# Shaping an antibody against a DUF721 protein

Our target is a DUF721 domain-containing protein from a Bacteroidales bacterium. Its sequence is: MKRTEPQSIGEVMRQAIDSLNMREGLDKARAVDAWQKIAGQHLGAACGRPTVRGNMLIIPVDSAALRQELNLRRSSILRDINARVGSEIISEIRFVGTRKPWA

The site is largely helical, a hydrophobic patch bordered by polar and charged side chains. We start from this antibody Fv: VH: EVKLLESGPGLVQPSQTLSLTCTVSGFSSLLDSFSWVRQPPGKGLEWIAAIILLGSKSYNSALKSRLSINRDTSKSQVFLKMNSLQTEDTAIYFCTRVIIIDNKFYWGPGTMVTVSS VL: DIQMTQSPPSLSASLGDKVTITCQASQDTNYQLAWYQQKPGKAPRQLIRYDFRLLLGTPSRFSGSGSGRDFSFSISNVASEDIASYYCLQNYEPSTFGAGTKLEIK

Computed backbone of the complex, before any changes:
């Protein structure tokens, strides 16, 4: 059982930082999950694995035409993702080409 | 604004092939999915077939052997063919459109198809 | 195909009642579930999009909820204009409608 002792200011601050980092990590994972649910089975299969870099959600899309269509809708997709997460942890979404066909 | 309009033969005889056309007006998108839904008189809605992102096709498994769905993007048209018609195929046939990421469905007014000798 | 078991098949309610319609899917629908209203002689009208969002123009007395394979649709303060048949639609592949629920007002 947890017994309370006087905590130093450093210990309290570290616990607060750890809690914020854990929530931030959960929110980013929720952003990836939200995209996958919005995309669904068929669009999801046409896209690569999403990644998060800082506050940017990056989604590979092989088809240049499909990438163009998705880029036209970035703002609405971002709004839907953040509404599902309940925070604005993601501020930008990028639909990018795949890195290389044979490497 | 997106609009859908079905056209078809109205009255057909058993064993014939049904050909339906859905004409789509408004913006075209690669994210569009189109489907056909029918409703026999006094009965519920029955999904029939869809043409989905990148041209993938999906059919109601009970009807699959008699169905063909196709899309002509240059004419903004979606087609349904159903072989070997029977009287139980009598229904209102609706065309629908959904933009995948919005899950917002657009419906045509429907066209009545009567299969009768 | 994913089967949607919708119940009840019919409801009779008084004005002001709260009614609830359920749909159970045979498989996880990935929250790709929509709810429709169809008034007699008209094409169906979508009320609720995925993630239980109301479409613009859907009165706030309509609501949806659920998770996994179990979904509910509710109408608070039932009004005379709510006389209709109601359908759930799962839009995973292939799409499947529930059998429908006819709502009548006493």
């Amino acid at each position: 059982m947890k017994r309370t002792e006087p905590q130093s200011i450093g210990e309290v601050m570290r616990q607060a930082i750890d809690s914020l980092n854990m929530r931030e990590g959960l929110d980013k994972a929720r952003a990836v999950d939200a995209w996958q649910k919005i995309a669904g089975q068929h669009l999801g299969a046409a896209c690569g694995r999403p990644t998060v870099r800082g506050n940017m959600l990056i989604i590979p899309v092989d088809s240049a035409a499909l990438r163009q269509e998705l880029n036209l809708r970035r703002s609405s997709i971002l709004r839907d993702i953040n509404a599902r997460v309940g925070s604005e942890i993601i501020s930008e979404i990028r639909f990018v080409g795949t890195r290389k066909p044979w490497a | 604004e997106v609009k859908l309009l079905e056209s078809g033969p109205g009255l057909v005889q058993p064993s014939q092939t049904l050909s339906l056309t859905c004409t789509v007006s408004g913006f075209s998108s690669l994210l569009d999915s189109f489907s056909w839904v029918r409703q026999p008189p006094g009965k519920g809605l029955e999904w029939i077939a869809a043409i989905i992102l990148l041209g993938s096709k999906s059919y109601n498994s009970a009807l699959k052997s008699r169905l063909s769905i196709n899309r002509d993007t240059s004419k903004s048209q979606v087609f349904l063919k159903m072989n070997s018609l029977q009287t139980e195929d009598t229904a209102i046939y609706f065309c629908t459109r959904v933009i995948i990421i919005d899950n917002k469905f657009y419906w045509g007014p429907g066209t009545m198809v009567t299969v009768s000798s | 195909d994913i089967q949607m078991t919708q119940s009840p098949p019919s409801l009779s309610a008084s004005l002001g009642d709260k009614v609830t319609i359920t749909c159970q899917a045979s498989q996880d629908t990935n929250y790709q579930l929509a709810w429709y209203q169809q008034k007699p002689g008209k094409a169906p009208r979508q009320l609720i999009r995925y993630d239980f969002r109301l479409l613009l123009g859907t009165p706030s007395r309509f609501s949806g909820s659920g998770s996994g394979r179990d979904f509910s649709f509710s109408i608070s303060n039932v009004a005379s204009e709510d006389i209709a048949s109601y359908y759930c639609l799962q839009n995973y592949e292939p799409s499947t409608f529930g059998a429908g629920t006819k709502l009548e007002i006493k």

Everything said here about binding is inferred from computed structures, and nothing is measured. Antibody residues are marked heavy or light, unmarked residues belong to the target, and numbering runs sequentially along each chain.

At the start, heavy L31, heavy I100 and heavy I101 together cover I38, L43, L66, L70 and I77. The light chain forms salt bridges with D80 and R84.

## Light Y50M and R53H

This pair is predicted to leave binding about the same, so we keep the starting design. Light Y50 lies against I38 and R84, and light R53 pairs with D80, while neither replacement holds a steady contact. Apparently those interactions can be spared.

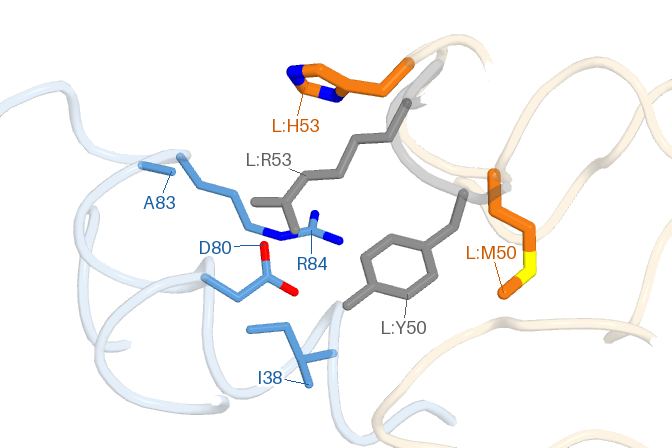
Light Y50M and R53H near target I38, D80 and R84, with old side chains gray, new ones orange and target residues blue. Dashes in these pictures mark polar contacts in a single prediction; the text goes by what most predictions agree on, which may be fewer bonds.

## Heavy G55A and V98G

These mutations are predicted to boost binding, and we carry both forward. Neither position steadily touches the target, before or after, so contacts don't explain the gain. A change in loop shape is one possibility.

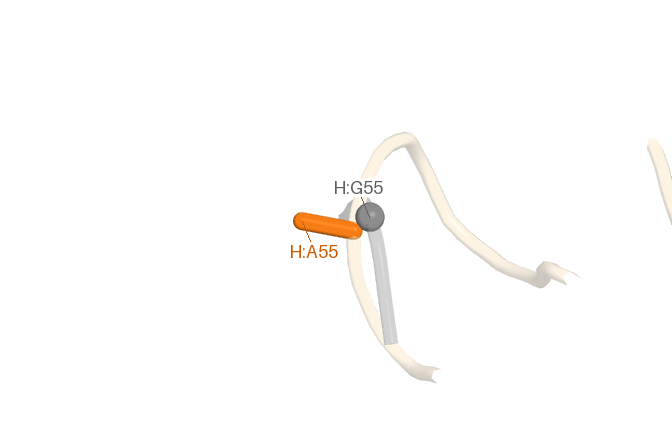
Heavy G55A, with no target residue close enough to draw.

## Heavy L31S

This variant is predicted to bind far worse than the best design so far. The leucine nestles among L43, L66, E69, L70 and R73; with serine, the antibody cannot be placed reliably. A small polar group probably cannot cover that hydrophobic surface.

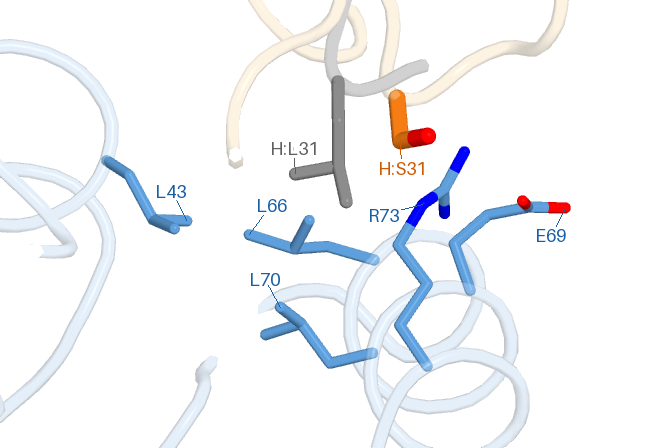
Heavy L31S amid target L43, L66, E69, L70 and R73.

## Heavy I52T and light D51A

This step is expected to hurt, and we set it aside. Threonine gives up the isoleucine's contact with H42, and alanine removes a salt bridge to R84. New contacts, including a hydrogen bond from heavy S56 to H42, seem not to compensate. Either mutation could be responsible.

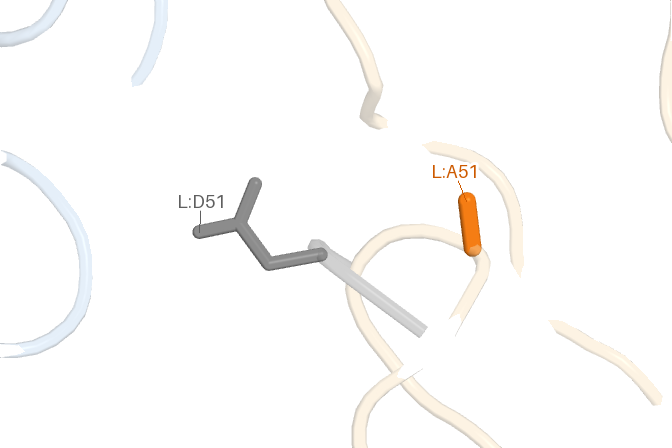
Light D51A, with the old binder laid onto the new pose.

## Heavy L30P and S56F, light R53T

Together these are predicted to diminish binding sharply. Beforehand, heavy L30 rests on A65 and E69, heavy S56 grazes H42, and light R53 pairs with D80. Afterward, no convincing arrangement emerges. Proline may distort the first heavy loop, but we cannot separate the three effects.

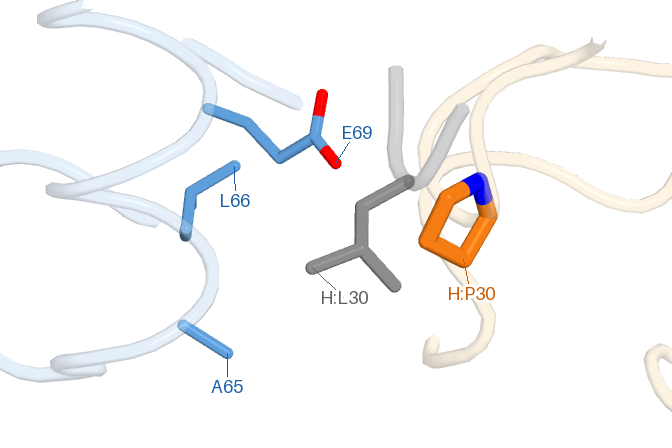
Heavy L30P overlaid on the earlier pose, beside target A65, L66 and E69.

## Heavy F27L and I52L, light Y92M

This combination is predicted to bind far worse. Heavy F27 brushes R73, heavy I52 meets H42, and light Y92 leans on Q41, but the variant's placement is uncertain. All three replacements are hydrophobic, which suggests that shape matters at one or more of these positions.

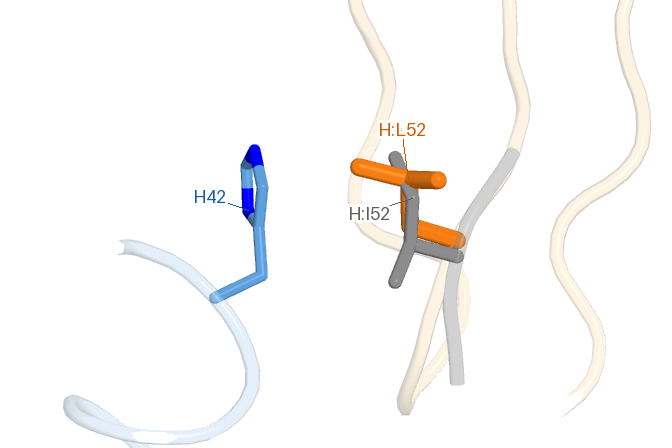
Heavy I52L beside target H42.

## Heavy I100V and I101Q, light R53W

These mutations are expected to hurt badly. The two isoleucines cover I38, L43 and I77, and the arginine pairs with D80; the variant has no dependable pose. Putting polar glutamine against a hydrophobic patch is a plausible cause, though the other changes may contribute.

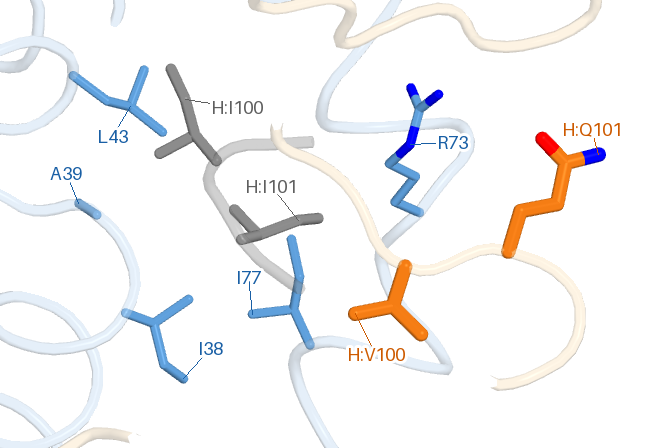
Heavy I100V and I101Q overlaid on the earlier pose, near target I38, L43 and I77.

## Heavy F27D, I52Q and S56T

This step is predicted to diminish binding greatly. The original residues lie by R73 and H42, and the new complex is too uncertain to read. Trading two hydrophobic side chains for polar ones might cost packing against the target or within the antibody.

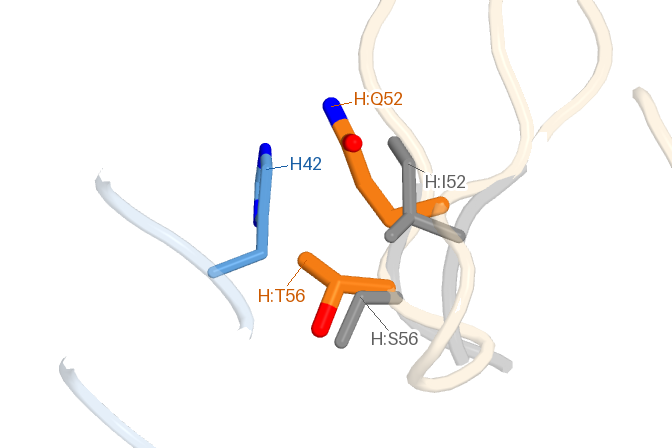
Heavy I52Q and S56T overlaid on the earlier pose, by target H42.

## Heavy S29D

With this mutation, the antibody is predicted to bind worse. Serine hydrogen-bonds to E69 and R73, whereas aspartate finds no lasting partner and the pose shifts. Repulsion from negatively charged E69 is a reasonable guess, and we keep the serine.

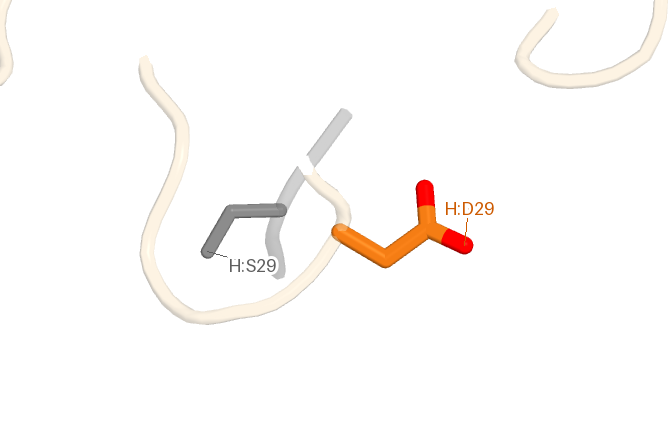
Heavy S29D, with the old binder laid onto the new pose.

## Light R53I

This mutation is predicted to boost binding greatly, and it joins the best design so far. Isoleucine rests against D80 in place of the salt bridge. Meanwhile, light Y31 gains a hydrogen bond to D33 and contacts with A34 and R84.

Why might losing a salt bridge help? Charged groups must shed water to pair, so the net reward can be small. The more compact isoleucine may let the light chain settle more favorably.

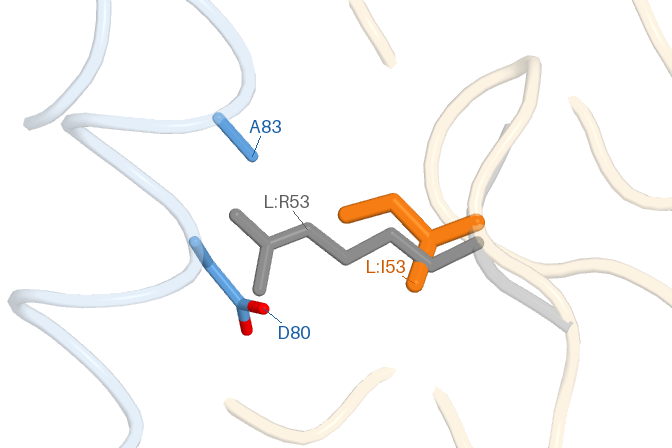
Light R53I near target D80 and A83, with the old binder laid onto the new pose.

## Heavy S56Q, light Y50F and F52W

The trio is expected to help, and we adopt it. Heavy Q56 adds a hydrogen bond to H42, which the serine only rests against. Light F50, lacking the hydroxyl, loses a hydrogen bond to the I38 backbone but stays against I38 and D80. Light W52 meets A83, where the phenylalanine meets R84. The credit belongs to the group.

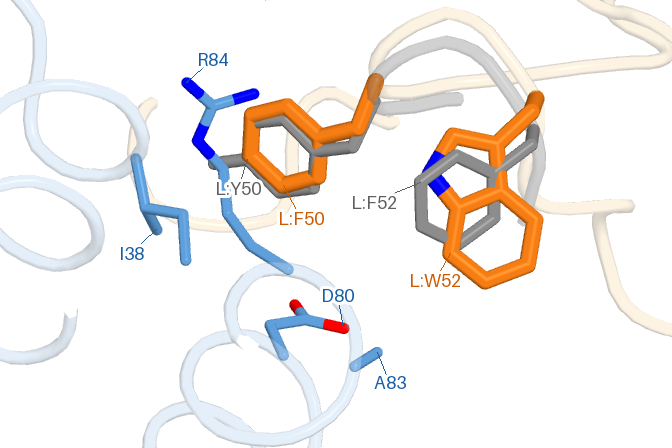
Light Y50F and F52W near target I38, D80, A83 and R84.

## Light Y31W

Predicted binding is about the same, so tyrosine stays. The larger ring keeps K37, I38 and R84 and adds D80, but heavy I101 loses touch with W35, A39 and L43. The gains and losses may cancel.

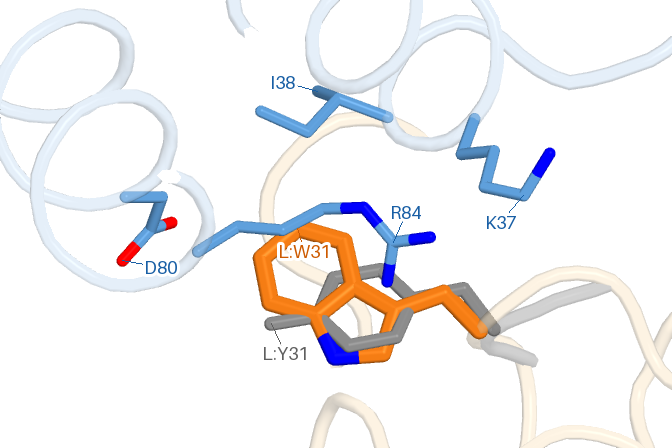
Light Y31W among target K37, I38, D80 and R84.

## Light T29I, Y31W and W52S

This variant is predicted to bind worse. Light position 29 makes no steady contact either way, and light W31 adds A34. Light S52 gives up A83 and only skims R84, while light-chain contacts with Q41 disappear. Since light Y31W alone is neutral, suspicion falls on the other two mutations or on the combination.

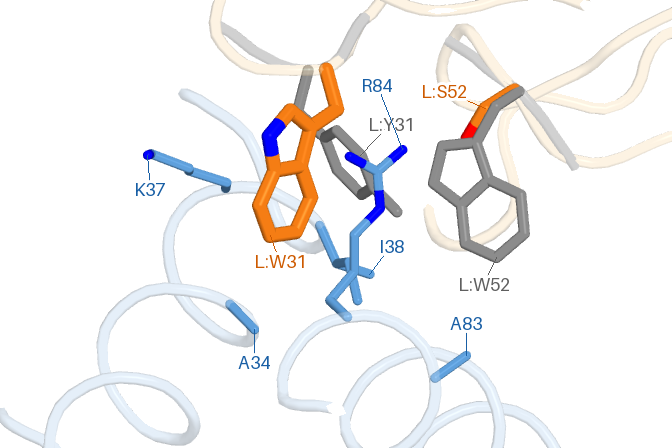
Light Y31W and W52S near target A34, K37, I38, A83 and R84.

## Heavy I101F, light Y31F and Y92I

These changes are expected to hurt severely. Heavy F101 keeps the isoleucine's partners, adding L70 and a backbone hydrogen bond to S76, and light F31 keeps its neighbors. Light I92, however, lets go of Q41, as does the backbone of light E93. That loss, or crowding by the new heavy-chain ring, may outweigh the added contacts.

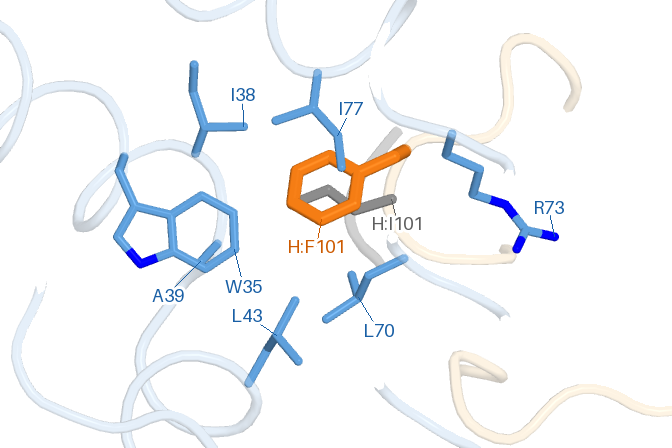
Heavy I101F among target W35, I38, L43, L70 and I77.

## Heavy I101V and light Y31W

This pair is predicted to make little difference and is not kept. Valine holds I38 and I77 but no longer reaches W35, A39 or L43. Heavy L53 picks up L43 and light W31 adds D80, perhaps making up the difference.

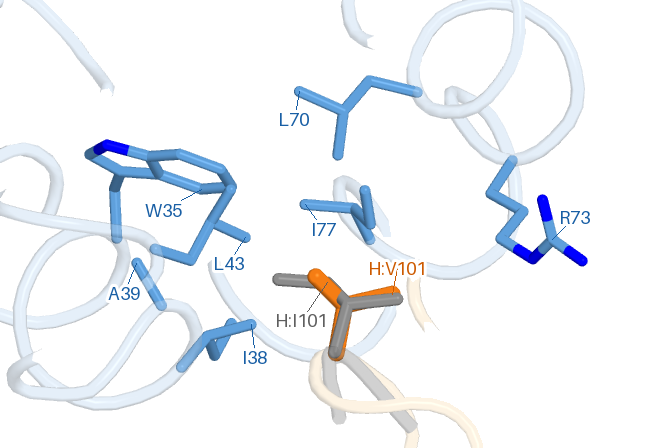
Heavy I101V near target W35, I38, A39, L43 and I77.

## Heavy I101V and D102S

Binding is expected to stay roughly level, so the best design so far stands. Valine again keeps I38 and I77 while heavy L53 meets L43. Serine loses only the aspartate's glancing touch on S76. The patch seems to tolerate a smaller branched side chain.

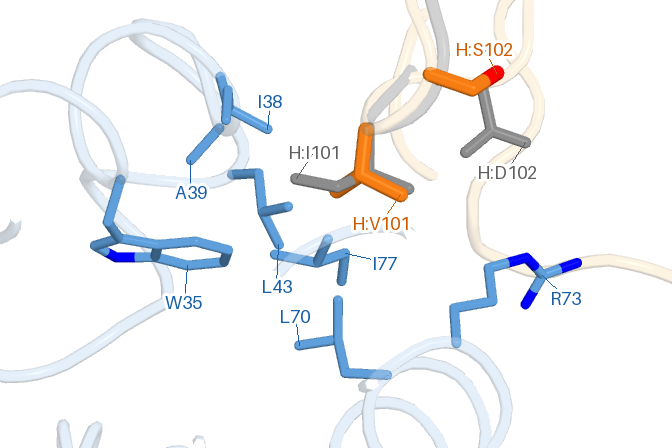
Heavy I101V and D102S near target I38, L43, R73 and I77.

## What the predictions favor

The overall best carries heavy G55A, S56Q and V98G with light Y50F, F52W and R53I, and is predicted to bind far better than the start. Its sequence is: VH: EVKLLESGPGLVQPSQTLSLTCTVSGFSSLLDSFSWVRQPPGKGLEWIAAIILLAQKSYNSALKSRLSINRDTSKSQVFLKMNSLQTEDTAIYFCTRGIIIDNKFYWGPGTMVTVSS VL: DIQMTQSPPSLSASLGDKVTITCQASQDTNYQLAWYQQKPGKAPRQLIRFDWILLLGTPSRFSGSGSGRDFSFSISNVASEDIASYYCLQNYEPSTFGAGTKLEIK

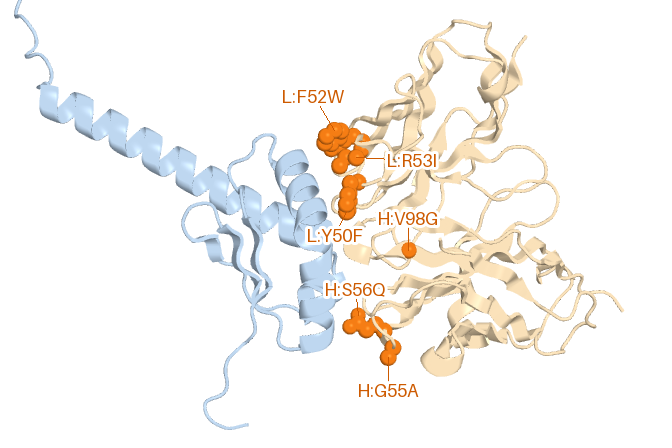
The final complex, target pale blue and binder pale orange, with side chains that differ from the start as orange spheres.

At the center, the predictions favor branched hydrophobic side chains: leucine at heavy 31 against L43, L66 and L70, and isoleucine or valine at heavy 101 against I38 and I77. Heavy L30 and heavy I100 extend that cover.

Around the rim, they favor a small neutral hydrogen-bonding group at heavy 29, facing E69, and isoleucine over arginine at light 53, with light R49 still pairing with D80. Grouped mutations give more tentative support to heavy I52 and heavy Q56 at H42, light Y92 at Q41, and light W52 at A83. Aromatic rings at light 31 and 50 cover I38.

The predictions argue most directly against serine at heavy 31 and aspartate at heavy 29. Glutamine or phenylalanine at heavy 101, and replacements for heavy I52 or light Y92, also look risky, although each is tested only alongside other mutations.